Designing a minibinder for the ribonuclease P protein

An arginine sits in a loop of the target, the protein component of ribonuclease P from Bacteroidales, and the starting binder meets it through packing, hydrogen bonds and a salt bridge. The rest of the site spreads over neighboring strands and helices. All structures and binding effects here come from computation, with none measured.

Target sequence: MFTLPKKERIHGTQAVSRLLAKGRYGYCGALKYCWLFPNGEEESRIMVSVSKRFFKRAVKRNLLKRRLRESYRLQKDQFPAGLDIMFVYNSKEILESGDIYALVGEIASELRSKLASDGQGD

Starting binder, 83 residues: QSMYDSLEDIYENEYKKGGDPDKVLRDIGKPLVMDEPFEGVSDEEYDEAMKFAKKILKKIKKEAPGVNQERLKFLLSLLDDDQ

Here is the predicted structure of the unmutated complex.
Amino acid sequence: MFTLPKKERIHGTQAVSRLLAKGRYGYCGALKYCWLFPNGEEESRIMVSVSKRFFKRAVKRNLLKRRLRESYRLQKDQFPAGLDIMFVYNSKEILESGDIYALVGEIASELRSKLASDGQGD
Amino acid sequence: QSMYDSLEDIYENEYKKGGDPDKVLRDIGKPLVMDEPFEGVSDEEYDEAMKFAKKILKKIKKEAPGVNQERLKFLLSLLDDDQ
Repeated sequence: MFTLPKKERIHGTQAVSRLLAKGRYGYCGALKYCWLFPNGEEESRIMVSVSKRFFKRAVKRNLLKRRLRESYRLQKDQFPAGLDIMFVYNSKEILESGDIYALVGEIASELRSKLASDGQGD
Repeated sequence: QSMYDSLEDIYENEYKKGGDPDKVLRDIGKPLVMDEPFEGVSDEEYDEAMKFAKKILKKIKKEAPGVNQERLKFLLSLLDDDQ
């Protein structure tokens, strides 16, 4: 059973500022993301964000946030440990849980590939 | 204090006064991805703040070529109307 306890979530403006300052950036369809590895912690931590530019009402934003968190929670073993990552849903389309799951899985694969390349003794 | 006033303060009192452009990008970037700055803000006020943020970021892009280009591109992409 995969869980997403509070200590595996990014909190506060200082943590967000640090991620934006030191992280790398990526793009995957409707999702944009910023990530920092290693994060200097034992736990991987996530933040999800849904653009208010496209979704003015909190009900839709909270729905998409839940789908994002669930998609990560179900696939977190595909992400490296010690990772900070922020997912930003930046599209006017309301994607179904299965589509979001696929995008999050693609991001995990991209990160594993990038980290494998970085570790080849360069 | 409105979201627009906060962005204007960052521009006028940090960037224009010779502040580190990379710190300015981070200070603008936080409200773009966090919910708390927008609680109680009207839809119209939010839209005006985002237009102003985009204007500031474009000025930084033109005036501070040494700034982190990947962060700048990422933040601009969050505000781009072309999808």

Each variant is built on the current lead, the best design so far. Swaps are always in the binder, and the residues they contact are the target's.

Problem 1. Binder K30 rests against target S17, and binder D47 forms a salt bridge with target K56. Claim: K30F/D47Y binds better than the starting design. Agree or disagree? Solution. Disagree; predicted binding is far worse. F30 shifts to T13 and V16, while Y47 finds no steady partner. Binder M34 loses T13, and binder Y46 loses its hydrogen bond to R53, the loop arginine. The broken salt bridge is a plausible cause, though the swaps are not separated.

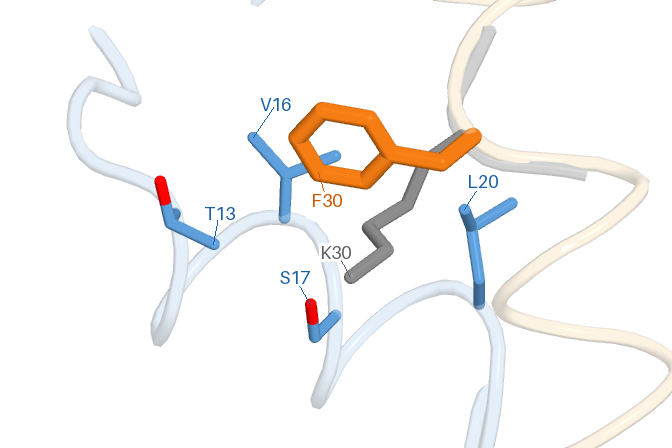
K30F, with the old side chain gray, the new one orange, and target T13, V16, S17 and L20 blue. Each close-up shows one of several predicted models, with close polar atoms joined by dashes; the discussion ignores those that don't recur across predictions.

Problem 2. D47E lengthens the acid paired with target K56. Briefly, what is the expected effect? Solution. It is expected to diminish binding. The salt bridge survives and binder V33 gains contact with M47, so the contacts do not explain the loss.

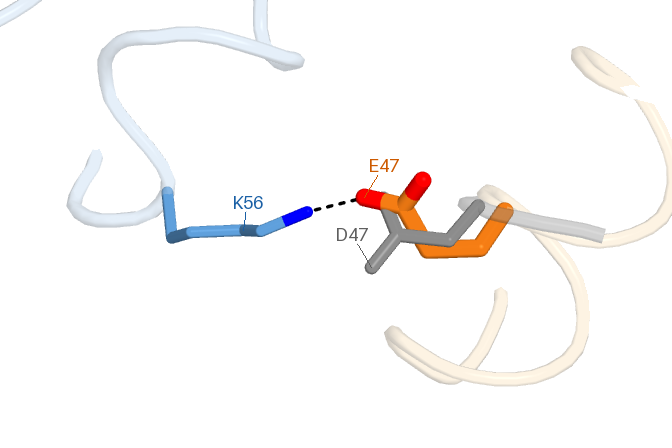
D47E beside target K56.

Problem 3. Binder S77, in helix 4, lies against K32 and hydrogen-bonds to it through both backbone and side chain. Would S77Q bind less well than the current lead? Solution. Yes, far less well in the prediction. Q77 still touches K32, but its hydrogen bonds move to Y27 and N90. Despite added contacts elsewhere, the longer amide apparently cannot replace serine's close fit with K32.

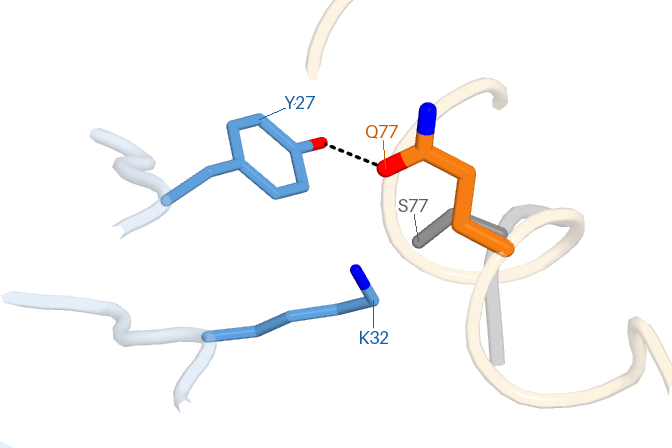
S77Q with target Y27 and K32.

Problem 4. Binder F74, in helix 4, nestles among strand residues Y25, Y27, K32, Y33 and M86. What is the verdict on F74I? Solution. Unfavorable: much weaker predicted binding. The variant cannot be placed on the target with confidence. Isoleucine is hydrophobic but probably lacks the reach and flat face this tyrosine-rich patch needs.

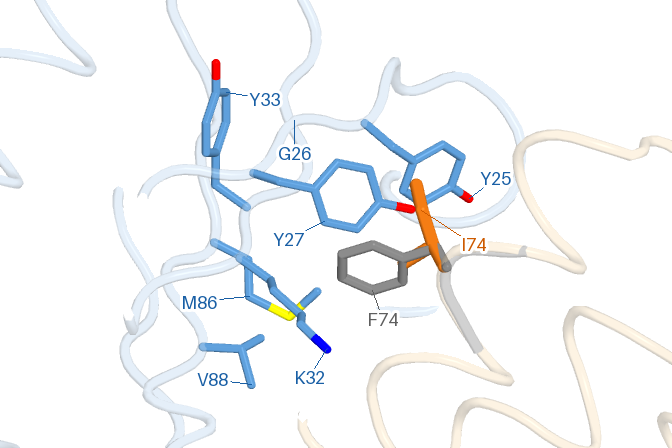
F74I laid onto the earlier pose, among target Y25, Y27, K32, Y33 and M86.

Problem 5. Binder R26 touches A21, while binder L78 contacts V88 and makes a backbone hydrogen bond to R53. Claim: R26M/L78Y improves on the current lead. Agree or disagree? Solution. Disagree; computed binding is far worse. M26 spreads over S17, L20 and A21, and Y78 adds contact with S51 and a hydrogen bond to S49. These gains leave the loss unexplained, although the larger ring at 78 may fit poorly.

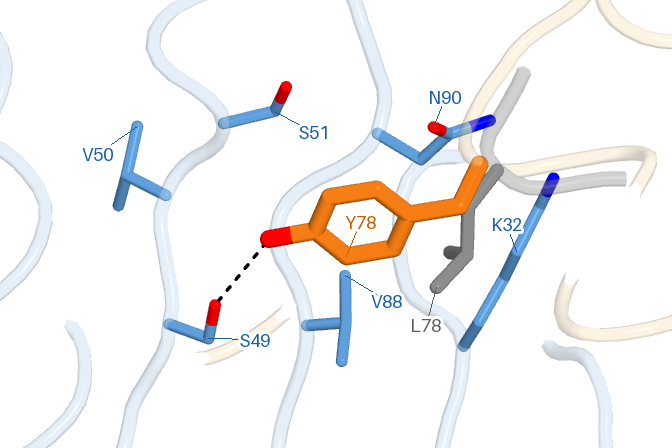
L78Y near target S49, S51 and V88.

Problem 6. Binder Y46, in helix 3, lies along K52 and R53 and hydrogen-bonds to the R53 backbone. In short, what should Y46E do? Solution. It is expected to diminish binding greatly. No reliable bound arrangement emerges. An acid might seem suited to this basic loop, but the ring's packing against long side chains probably matters more.

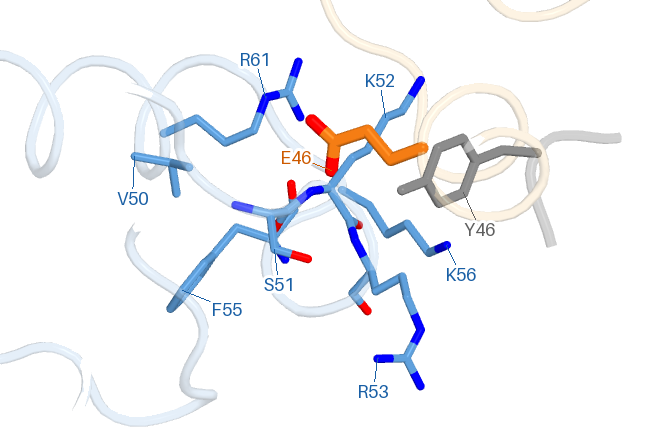
Y46E laid onto the earlier pose, near target K52, R53 and K56.

Problem 7. In the binder's loops, M34 contacts T13 and V16, while terminal Q83 has no steady partner. Would M34N/Q83M bind less well? Solution. Yes, modelled binding falls. N34 touches M47 instead, and M83 stays unengaged. Binder Y46 also loses its hydrogen bond to R53. Lost hydrophobic packing at 34 is the likelier cause, though neither swap is tested alone.

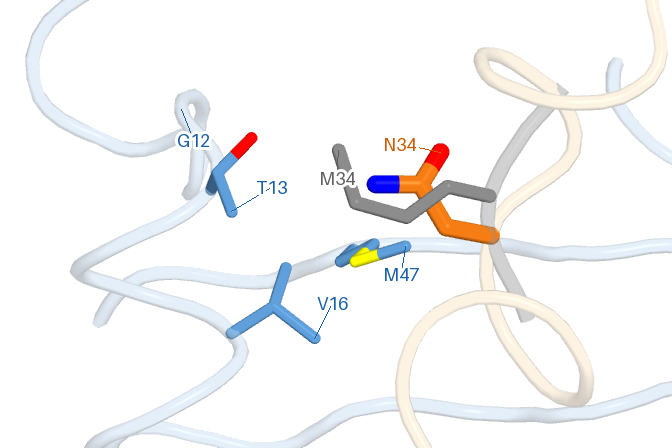
M34N with target G12, T13, V16 and M47.

Problem 8. Binder L79, in helix 4, hydrogen-bonds to R53 through its backbone. What is the verdict on L79Y? Solution. Indifferent: no real change is predicted. Y79 leans against R53 and the hydrogen bond disappears, perhaps an even trade.

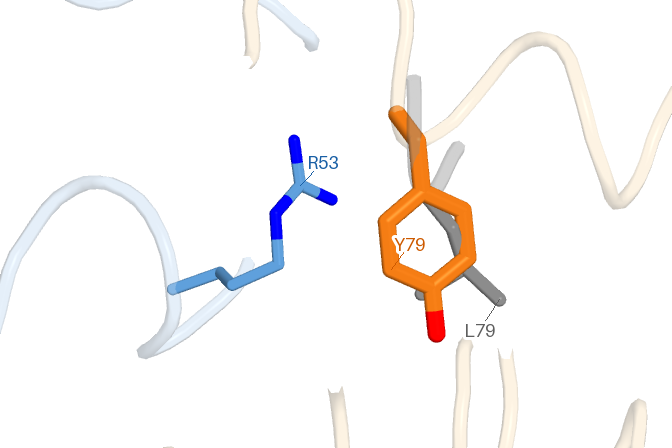
L79Y beside target R53.

Problem 9. Binder K30, in helix 2, rests against S17. Claim: K30Y makes a better binder. Agree or disagree? Solution. Disagree; predicted binding is about equal. Y30 covers T13 and V16 and hydrogen-bonds to T13. Among other shifts, binder M34 loses T13 and binder F74 loses M86, so gains and losses may cancel. Tolerance of this ring casts suspicion on D47Y in the first variant.

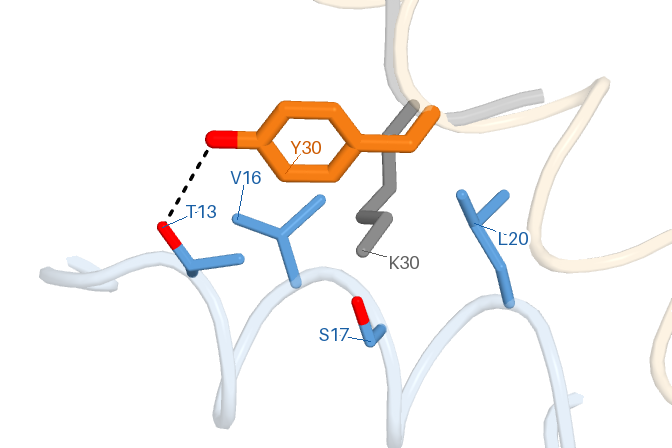
K30Y with target T13, V16, S17 and L20.

Problem 10. Binder E70, in helix 4, lies against Y25. What effect is expected from E70D? Solution. Essentially no effect on binding is expected. The shorter acid only grazes Y25 and Y27, suggesting that the original contact contributes little.

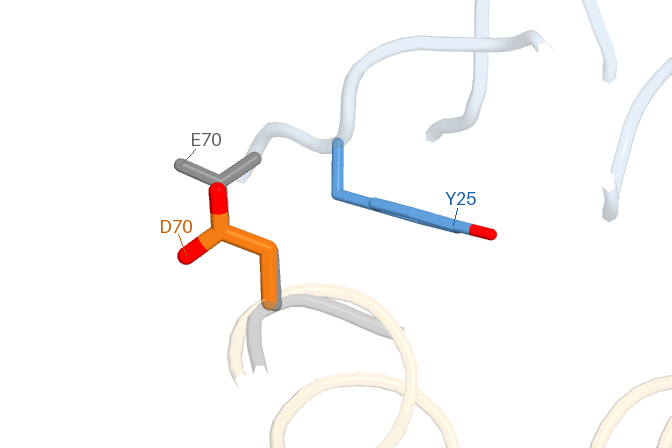
E70D beside target Y25.

Problem 11. Binder E70 touches Y25, and binder L78 meets V88 and R53. Would E70F/L78F bind less well than the current lead? Solution. Yes, it is predicted to bind far less well. Its position on the target is uncertain. Either swap could be responsible, but a ring at 78 again accompanies a large loss, hinting at limited room.

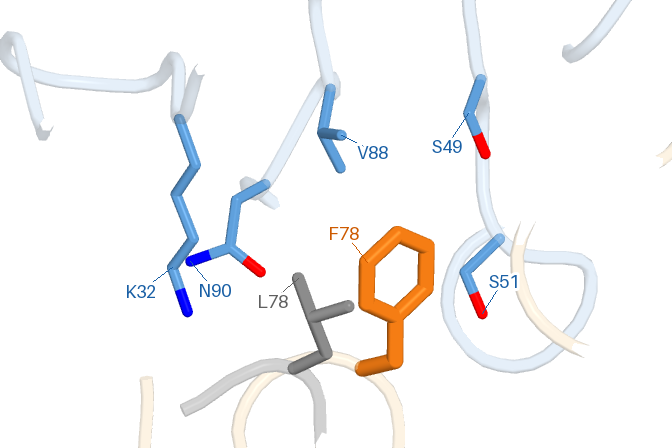
L78F near target K32, S49, S51, V88 and N90.

Problem 12. F74R puts a charge in place of the ring among target Y25, Y27, K32, Y33 and M86. What is the verdict? Solution. Unfavorable: computed binding is much weaker. No dependable complex is found. Together with the isoleucine result, this suggests that the patch needs a broad nonpolar ring, and nearby K32 may also repel arginine.

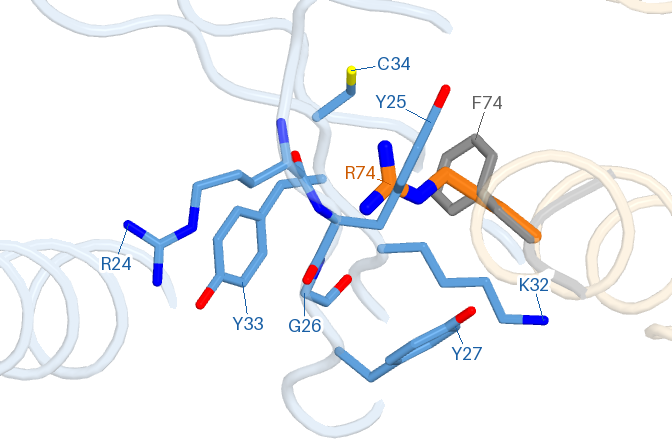
F74R laid onto the earlier pose, among target Y25, Y27, K32 and Y33.

Problem 13. Binder R71, in helix 4, touches A21 and Y25 and hydrogen-bonds to Y25 and the backbones of L20 and A21. Claim: R71L binds better. Agree or disagree? Solution. Agree, predicted binding improves, and this variant becomes the current lead. L71 gives up the hydrogen bonds and settles against L20 and Y25. Leucine probably covers this nonpolar surface without the cost of stripping water from a charged group.

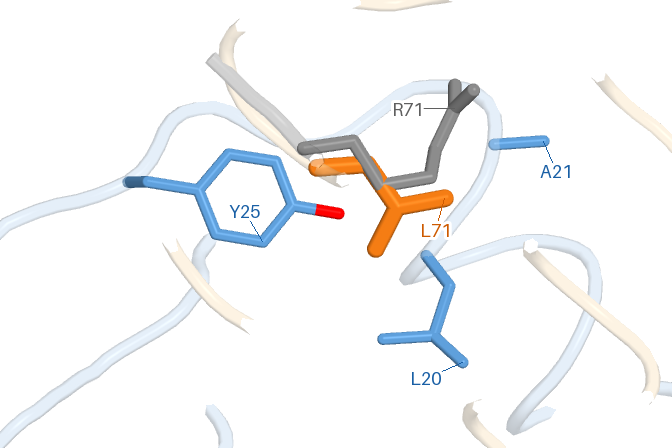
R71L with target L20, A21 and Y25.

Problem 14. Binder K73, in helix 4, only brushes Y27. Briefly, what should K73N do? Solution. It is expected to leave binding about the same. N73 is similarly peripheral, so length and charge seem to matter little here.

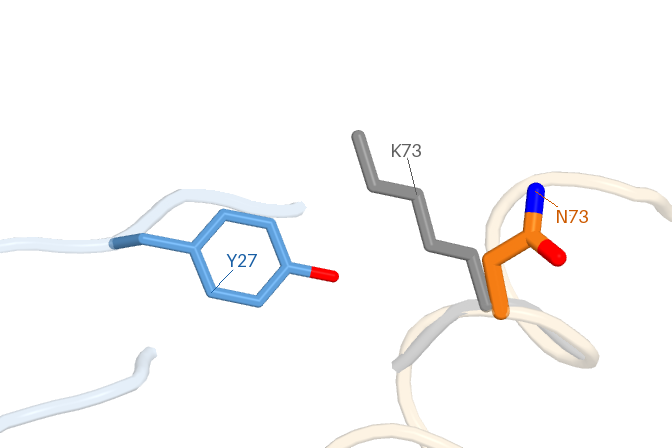
K73N beside target Y27.

Problem 15. Binder R26, in helix 2, contacts A21. Would the charge reversal R26E bind less well? Solution. No, about as well by prediction. E26 keeps the A21 contact, and binder K30 gains a hydrogen bond to S17. The sign of the charge appears unimportant.

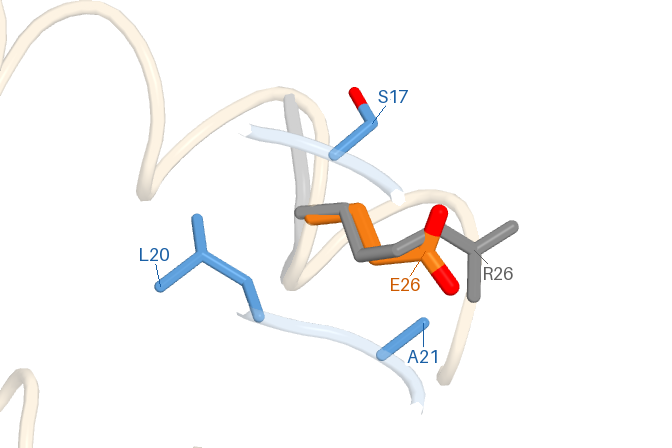
R26E with target S17, L20 and A21.

Problem 16. R26V replaces the same arginine, beside target A21, with a small branched side chain. What is the verdict? Solution. Favorable: stronger predicted binding, so R26V joins R71L in the current lead. V26 fits against S17, L20 and A21. Binder K30 again bonds to S17, but it also does so in the neutral R26E variant, making nonpolar packing the likelier explanation. Methionine reaches the same residues in R26M/L78Y, where the second swap may mask a benefit.

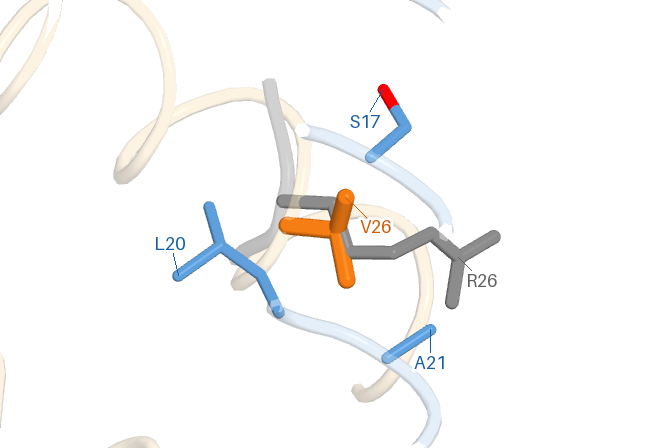
R26V with target S17, L20 and A21.

Problem 17. Binder loop residue D35 forms a salt bridge with K65, while binder L78 now contacts V88 and N90 and keeps its backbone bond to R53. Claim: D35W/L78K binds better. Agree or disagree? Solution. Disagree; modelled binding is far worse. W35 has no lasting partner, K78 trades leucine's contacts for a hydrogen bond to S49, and binder F38 and F74 lose K52 and Y27 respectively. The broken salt bridge and a charge at a packing position could both contribute.

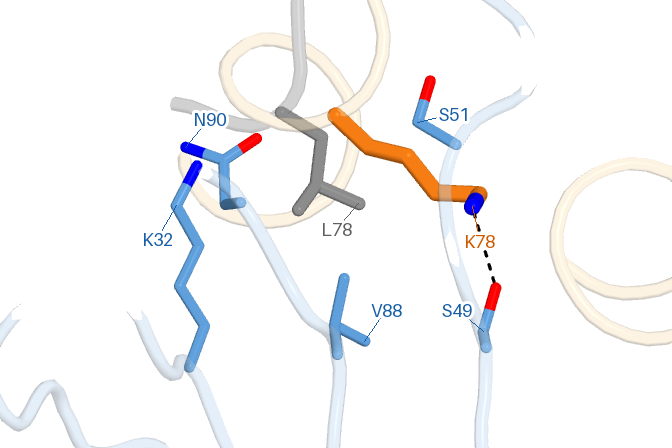
L78K near target S49, V88 and N90.

Problem 18. Binder K30 now touches T13 and S17, hydrogen-bonding to the latter, and binder loop residue F38 leans on K52. What is the expected effect of K30I/F38T? Solution. It is expected to enhance binding, and both swaps enter the current lead. I30 lies across T13, V16 and S17, while T38 scarcely reaches K52. Added hydrophobic contact with V16 is a plausible reason, but neither swap can be credited alone.

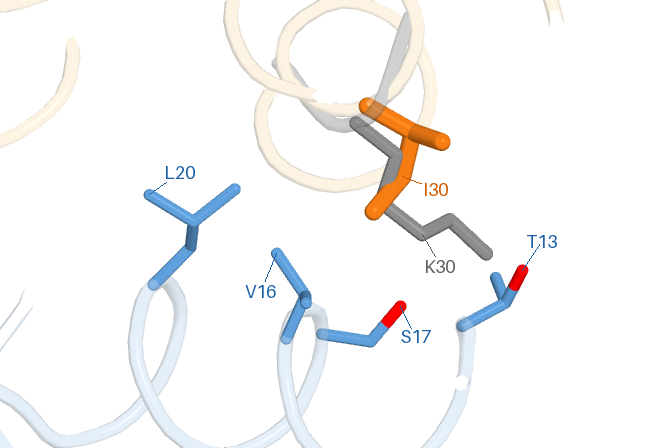
K30I with target T13, V16, S17 and L20.

Problem 19. Binder loop residue M34 now covers G12, T13 and V16. Would M34S bind less well than the current lead? Solution. Yes, far less well in the prediction. The binder has no trustworthy placement. Serine is probably too short and polar to replace methionine's packing, consistent with the earlier variant carrying asparagine here.

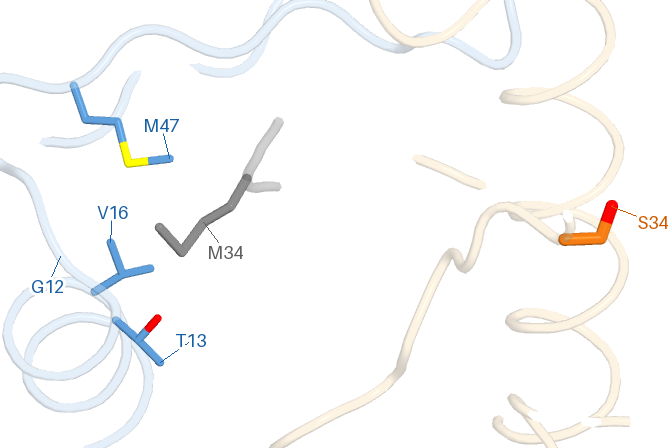
M34S laid onto the earlier pose, near target G12, T13, V16 and M47.

The best design overall carries R26V/K30I/F38T/R71L. It is predicted to bind far better than the start, and its interface is modelled with confidence.

Final sequence: QSMYDSLEDIYENEYKKGGDPDKVLVDIGIPLVMDEPTEGVSDEEYDEAMKFAKKILKKIKKEAPGVNQELLKFLLSLLDDDQ

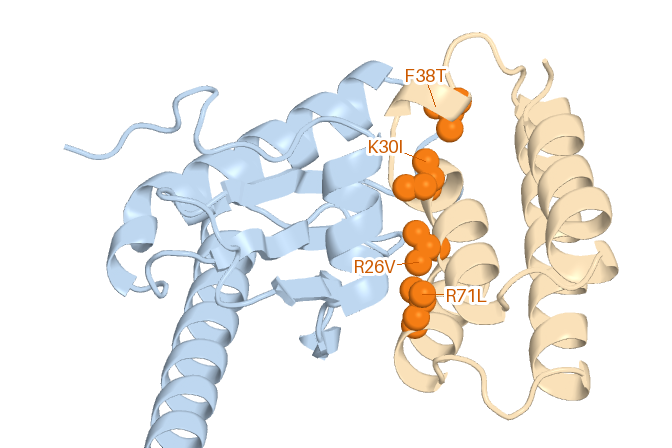
The final complex, with the target pale blue, the binder pale orange and the R26V/K30I/F38T/R71L side chains as orange spheres.

The predictions favor aliphatic side chains along the target helix from T13 to A21 and at neighboring Y25. Binder V26 and L71 each improve on arginine, I30 is favored in combination with T38, and M34 is best retained. They also favor keeping the binder's aromatic anchors, F74 on the tyrosine-rich strands and Y46 against target K52 and R53.

Polar contacts appear to need short side chains, with binder S77 at target K32 and binder D47 at target K56. Keeping binder L78 and D35 is prudent, although that evidence comes only from paired swaps. Binder positions 70, 73 and 79 tolerate the single swaps tried. The changes to avoid, by these predictions, are removing the anchor rings, lengthening residues 47 or 77, placing a small polar residue at 34, and probably putting a ring or a charge at 78.